User: The target is the bacterial toxin YhaV.

Target sequence: MSAGKPEFLIIHGWTVFAHPLFLAQIEALARQVETLKQKNPSGYVKKNASKRLAAITKLAFDVIPQDPARSEYRQGGTLGDDHKHWFRAKFFQQYRLFFRYHAPSKVIVYAWVNDEDTKRAYESSDDAYRMFRKMLESGHPPDDWDQLLAEAKKESQRMQDSLARAPAMQR

Starting minibinder sequence: SIRENLKELKKIVDEGDAKKGMKLAEKLIKEIKKSKELTVRNKIVMAYHLHRVINLLERGADKKIVERSLEIIDKILAM

The two are predicted to dock like this:
């Protein structure tokens, strides 16, 4: 009879992990939002960073786990024919949240979201796919499912701690 | 070393030599991948920011935006 924290985060029957890359991005965005909140407690929720954090967390920890196999998440061969096992959810005009899932084990791993600076430098959303393909080629994040999941599992407690503390995730 | 090449990359970016900067950033990604001293998490985050640097330099982005990624890499190495 343990009163400790749950070993894994389960949402709508899916075990959810954040790869260290995605988690680092969320932590940085959450710190930015906390700074905005300290500067303007009554107005910070309307700031771009606050809206992005809310959208990312809603997608990752509610919407996608409802059904990660939705046809709208398929990118097809955009990352290359050998990367069709990568999916992405679109939010706000040109942002993409990249993830994988494994239906037999009911596991989802979130890997990466493109950021504001690279979005503004690009004239099309294709640049997010080109950048992620190059990152996969360098092995960070790994394309291999076992390696991707192993790296994400090491961050499981850190992810849960971040979710419990993030103000924007409570909205 | 990674620290020495990062110092040189910061100088090249400040000087505005995008092609030389992209080439050195590619070299750094390879060095980071081979490192036995960096944690897996730090390799991942540093490599991501070097890919950002390459992309931003290729597109002619403001060097202040490029410098934000270099500052993040610096902070990771200082830990």
């Amino acid at each position: 009879m343990s009163a400790g924290k749950p070993e894994f985060l389960i949402i709508h029957g899916w075990t959810v992990f954040a790869h260290p890359l995605f988690l680092a991005q969320i932590e940085a965005l959450a710190r930015q939002v906390e700074t905005l909140k300290q500067k303007n407690p009554s107005g910070y929720v309307k700031k771009n960073a606050s809206k992005r954090l809310a959208a990312i967390t809603k997608l990752a920890f509610d919407v996608i786990p409802q059904d990660p196999a939705r046809s709208e998440y398929r990118q097809g061969g955009t990352l290359g024919d050998d990367h069709k096992h990568w999916f992405r959810a679109k939010f706000f005009q040109q942002y993409r949240l990249f993830f994988r899932y494994h239906a037999p084990s009911k596991v989802i791993v979130y890997a990466w979201v493109n950021d504001e600076d690279t979005k503004r430098a690009y004239e099309s959303s294709d640049d997010a796919y080109r950048m992620f393909r190059k990152m996969l080629e360098s092995g960070h994040p790994p394309d291999d499912w076992d390696q991707l999941l192993a790296e994400a599992k090491k961050e499981s407690q850190r992810m849960q701690d971040s979710l419990a503390r993030a103000p924007a995730m409570q909205r | 070393s990674i620290r020495e090449n990062l110092k040189e990359l910061k100088k090249i970016v400040d000087e505005g030599d995008a092609k030389k900067g992209m080439k050195l950033a590619e070299k750094l990604i390879k060095e980071i991948k081979k490192s036995k001293e960096l944690t897996v998490r730090n390799k991942i985050v540093m490599a991501y920011h070097l890919h950002r640097v390459i992309n931003l330099l290729e597109r002619g982005a403001d060097k202040k935006i490029v410098e934000r990624s270099l500052e993040i890499i610096d902070k990771i190495l200082a830990m």

Expert: Every structure and every effect on binding discussed here is computationally predicted, not measured.

User: In the starting design, binder H51 lies against target K134 and M135 and hydrogen-bonds to S138. What does H51→Y do?

Expert: It is predicted to destabilize the complex. Tyrosine touches target S138 but loses the hydrogen bond and the contacts with K134 and M135, while binder R59 gains contact with target Y122. The longer side chain may not settle into the space histidine fills. The start remains the working design.

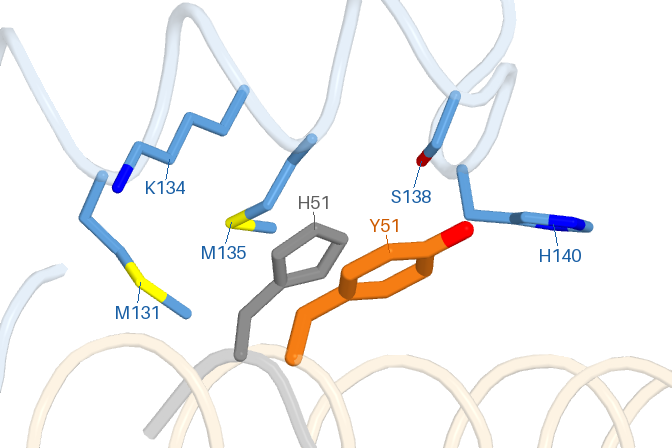
H51→Y is shown near target K134, M135 and S138, with the old side chain gray, the new one orange and target residues blue. Only one of the repeated predictions is pictured each time, with dashes for its possible hydrogen bonds; a bond that most other predictions lack is treated as absent in the text.

User: Binder R41 forms salt bridges with target E27 and E155 and touches A24 and the like-charged R158. What about R41→E?

Expert: The predicted effect is negative. Glutamate pairs with target R158, but it gives up the original salt bridges and sits near the negative E155. This patch appears to suit a positive charge better.

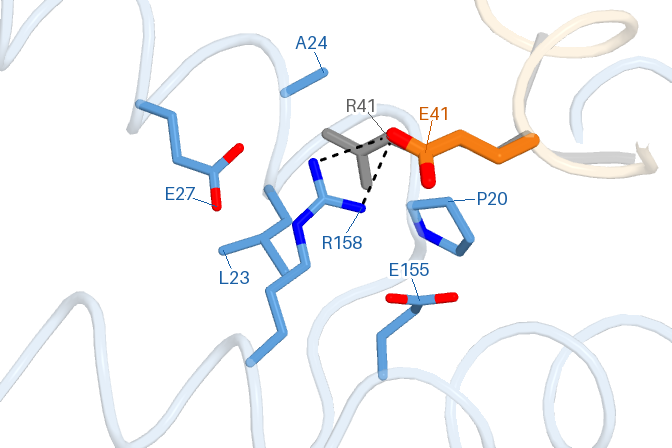
R41→E is shown with target A24, E27, E155 and R158.

User: Binder R52 forms salt bridges with target D115 and D117 and touches M131. How does H51→Y + R52→S fare, also replacing the histidine beside target S138?

Expert: It gives a large predicted loss, and the binder can no longer be placed reliably. Since H51→Y alone costs less, removing the arginine's salt bridges probably adds to the damage.

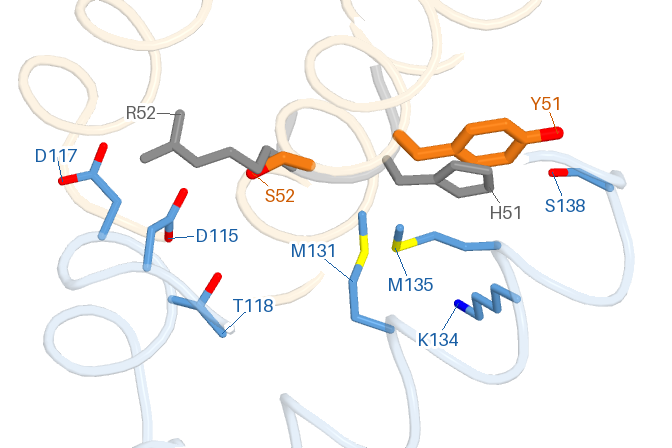
H51→Y + R52→S is shown with target D115, D117, M131, K134, M135 and S138.

User: Binder Y48 rests among target L21, W112, M131 and M135 and hydrogen-bonds to D115. What happens with R41→E + Y48→L, which also reverses the charge facing target E27 and E155?

Expert: Predicted binding is far weaker, with no dependable arrangement of the two chains. The loss exceeds that of R41→E alone, plausibly because leucine has neither the ring to fill this largely hydrophobic site nor a hydroxyl for target D115.

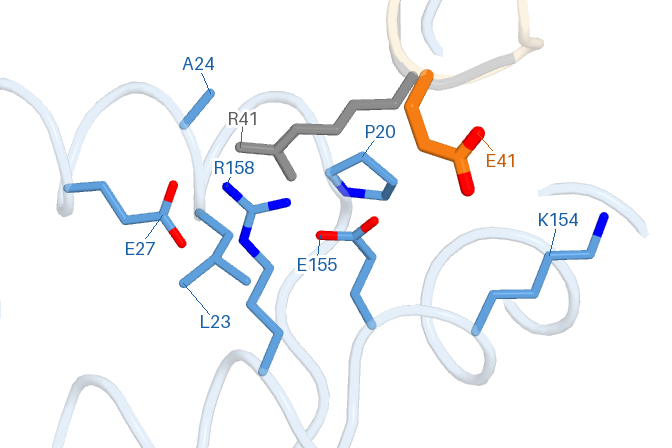
R41→E is shown near target E27, E155 and R158, with the variant laid onto the earlier design's pose.

User: Binder V40, in helix 3, touches target E151. What does V40→P change?

Expert: Predicted binding is about the same. Proline makes no lasting contact with the target, which suggests that the valine contact contributes little. The working design keeps V40.

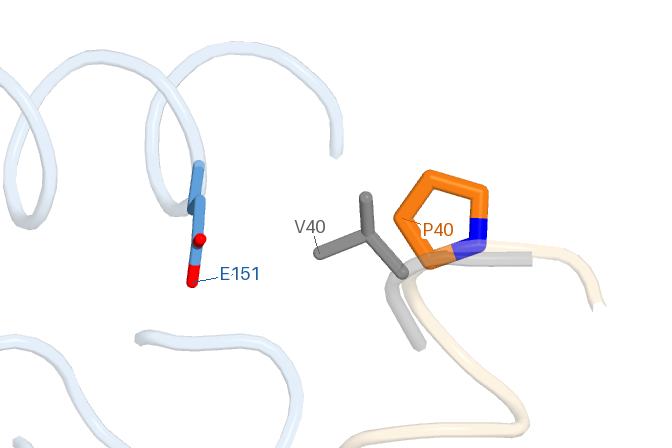
V40→P is shown with target E151.

User: Binder I29, in helix 2, only grazes target S138. And I29→V?

Expert: This design underperforms in silico. Valine still grazes target S138, and binder R59 gains contact with target Y122, so the contacts do not explain the loss.

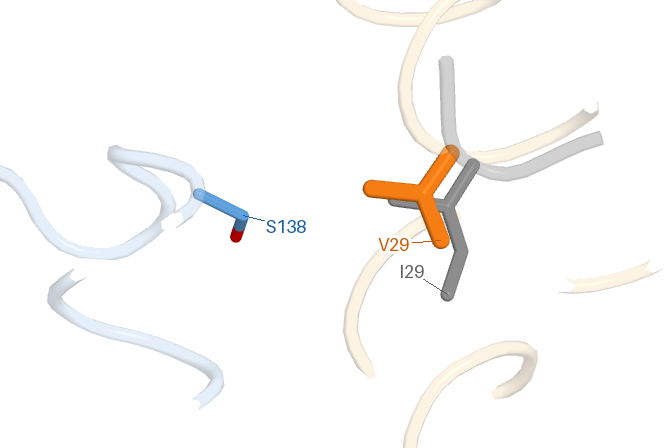
I29→V is shown with target S138.

User: What if binder R41, the partner of target E27 and E155, becomes small and neutral through R41→S?

Expert: That is predicted to destabilize the complex severely. Serine retains only a hydrogen bond to target E155. It forms no salt bridge, whereas glutamate at least pairs with target R158, which may explain why serine costs more.

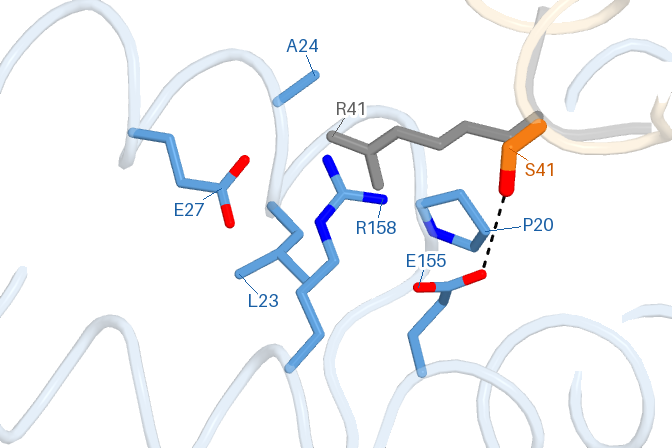
R41→S is shown with target A24, E27, E155 and R158.

User: Binder K43 makes only glancing contact with target H140. How does K43→M do?

Expert: The predicted effect is strongly negative, and the binder's position becomes uncertain. So faint a contact does not account for this. Lysine might matter through its charge or by supporting the binder's own structure.

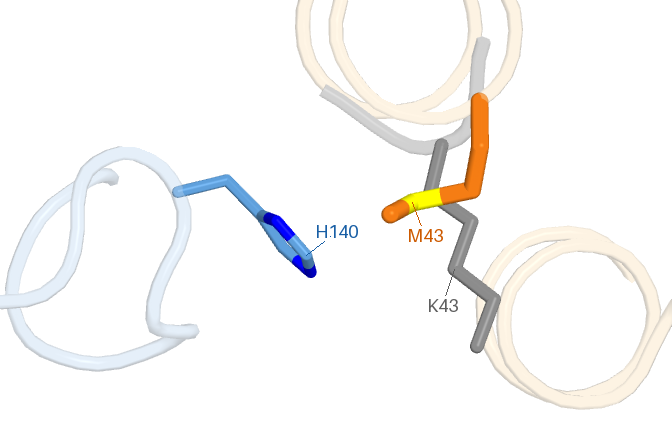
K43→M is shown with target H140.

User: Binder I44 sits against target H19, P20 and L21, and binder H51 against target K134, M135 and S138. What comes of I44→E + H51→Q?

Expert: The pair outperforms the start in silico and becomes the working design. Binder E44 touches target H19 and H140 and hydrogen-bonds to H140, despite the nearby negative E151. Binder Q51 meets target M131, K134 and M135 but lacks the bond to S138. This design alone cannot show which mutation is responsible.

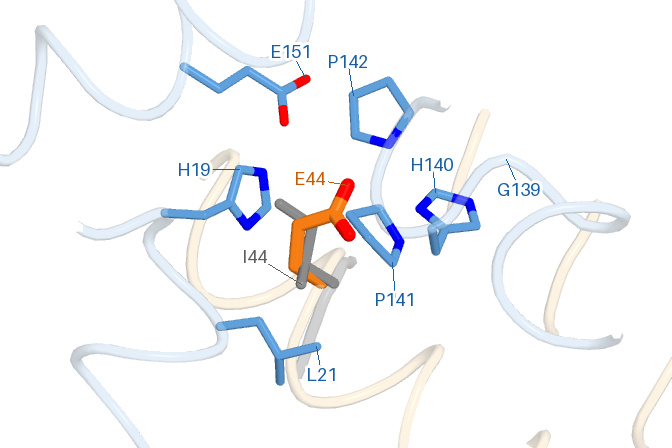
I44→E is shown with target H19, L21, H140 and E151.

User: With binder Q51 now against target M131, K134 and M135, what does the reversal Q51→H do?

Expert: It brings a predicted gain and is carried forward. Histidine keeps target K134 and M135 and recovers the hydrogen bond to S138, a likely source of the advantage. The working design now differs from the start only by I44→E, so that mutation accounts for the earlier gain, perhaps by reaching target H140.

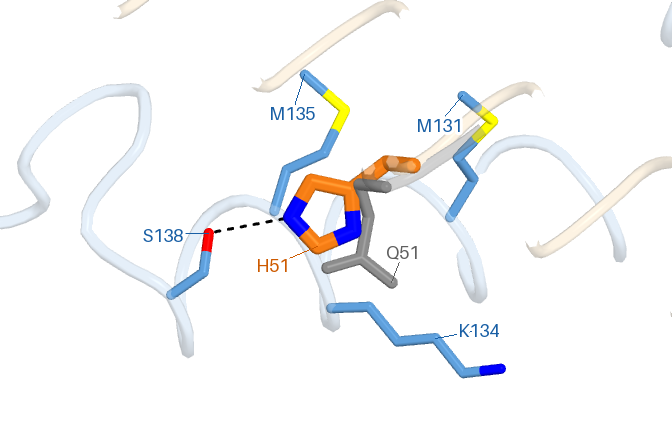
Q51→H is shown with target M131, K134, M135 and S138.

User: In the working design, binder N55 touches only target M131. What about N55→F?

Expert: It is predicted to stabilize the complex, and F55 joins the working design. The ring spreads across target T118, A121, Y122, D127 and M131, probably burying surface that the small, polar asparagine leaves open. Elsewhere, binder E44 gains contact with target L21, and binder Y48 touches and hydrogen-bonds to target Q25, so the helix may also sit more snugly.

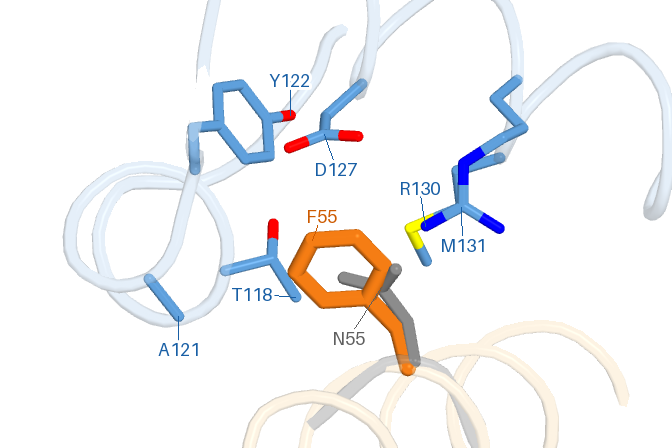
N55→F is shown with target T118, A121, Y122, D127 and M131.

User: Binder R68, in helix 4, forms a salt bridge with target D117. What is the effect of R68→N?

Expert: The predicted effect is roughly neutral, and R68 stays. Asparagine has no persistent contact with the target. The bridge may be dispensable because binder R52 also pairs with target D117.

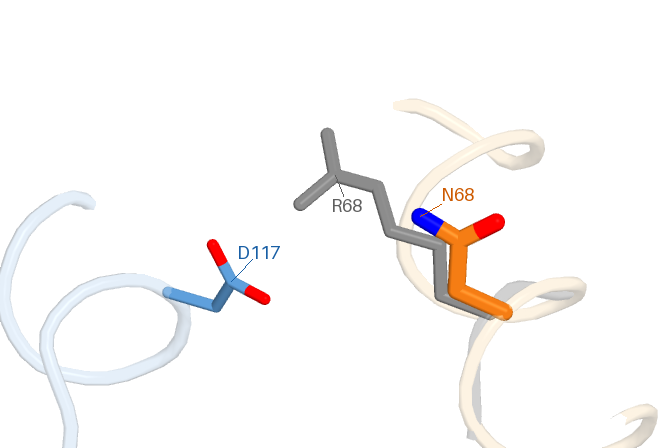
R68→N is shown with target D117.

User: Binder H51 still touches target K134 and M135 and bonds to S138. How does H51→F compare?

Expert: It performs about equally in silico, so H51 stays. Phenylalanine contacts target K134, M135 and S138 without the hydrogen bond. Binder K33 gains a hydrogen bond to the backbone of target S138, while binder R52 loses contact with target M131. Spanning this whole patch may matter more than histidine's particular bond, since tyrosine and glutamine each miss part of it.

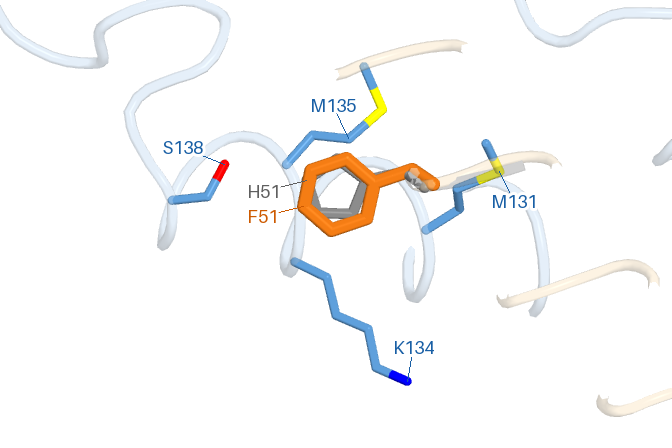
H51→F is shown with target M131, K134, M135 and S138.

User: Binder F55 covers target T118, A121, Y122, D127 and M131, and binder L56 touches target T118. What does F55→I + L56→Y give?

Expert: Predicted binding is weaker, and the pair is not kept. Binder I55 retains only target M131, while binder Y56 meets target D117 and A121. Binder Y48 also loses target Q25, and binder R52 no longer packs closely against target D115. Losing the ring's coverage at position 55 is a plausible cause, but neither mutation is tested alone.

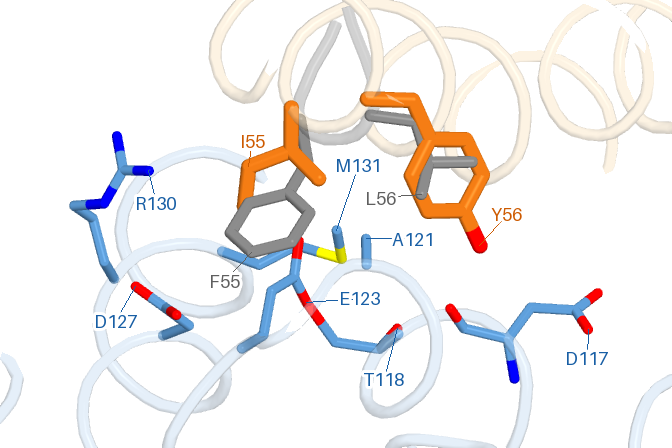
F55→I + L56→Y is shown with target D117, T118, A121, D127 and M131.

User: Binder E44 touches target H19, L21 and H140, bonds to H140 and lies near E151. What about E44→L?

Expert: There is no clear predicted gain or loss, so E44 stays. Leucine contacts target H19, P20 and H140, shedding both the hydrogen bond and the like-charge pairing with E151. A negative charge therefore seems unnecessary. Glutamate and leucine both reach target H140, which the starting isoleucine does not, and that may be what counts.

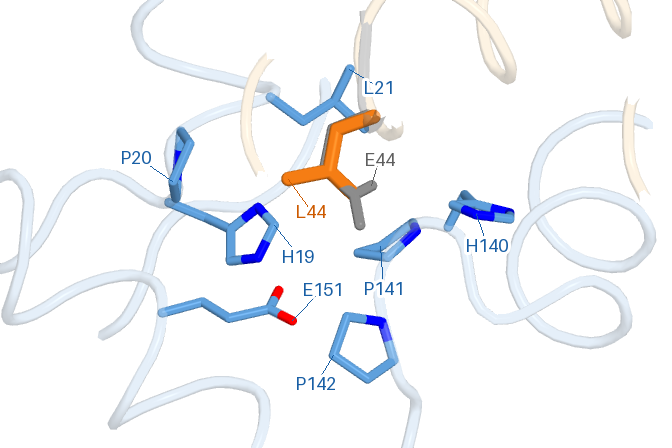
E44→L is shown with target H19, P20, L21, H140 and E151.

User: Which design is best overall, and what does this target want from a binder?

Expert: The best is the working design carrying I44→E + N55→F, with a confidently modelled interface and far stronger predicted binding than the start.

Its sequence: SIRENLKELKKIVDEGDAKKGMKLAEKLIKEIKKSKELTVRNKEVMAYHLHRVIFLLERGADKKIVERSLEIIDKILAM

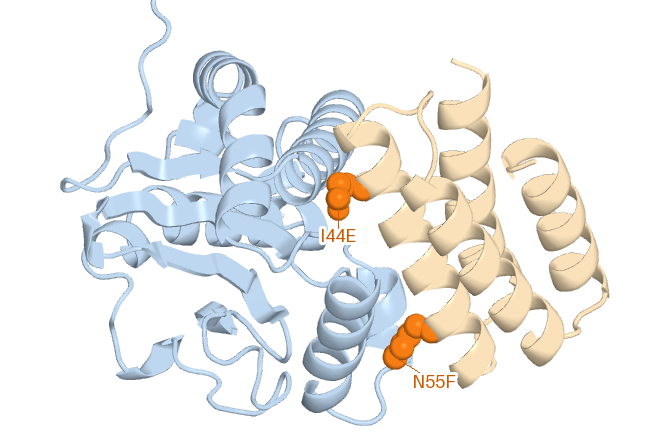
The whole final complex is shown with the target pale blue, the binder pale orange and the side chains changed by I44→E + N55→F as orange spheres.

The predictions favor an interface carried by binder helix 3, with charged residues alongside an aromatic center. They favor arginine at binder position 41 for target E27 and E155, and phenylalanine at binder position 55 for the surface around target Y122 and M131. Binder Y48, in the site lined by target L21 and W112, and binder R52, facing target D115 and D117, also look important, though that evidence comes from paired mutations.

Binder position 44 does best with a side chain that reaches target H140, either glutamate or leucine. Binder position 51 prefers histidine or phenylalanine spanning target K134, M135 and S138. There is more freedom at binder V40 and R68, which tolerate proline and asparagine respectively.

On the binder, the predictions disfavor glutamate or serine at 41, tyrosine or glutamine at 51, and the combination F55→I + L56→Y. They also favor keeping I29 and K43, which hardly contact the target yet give predicted losses with the replacements tried.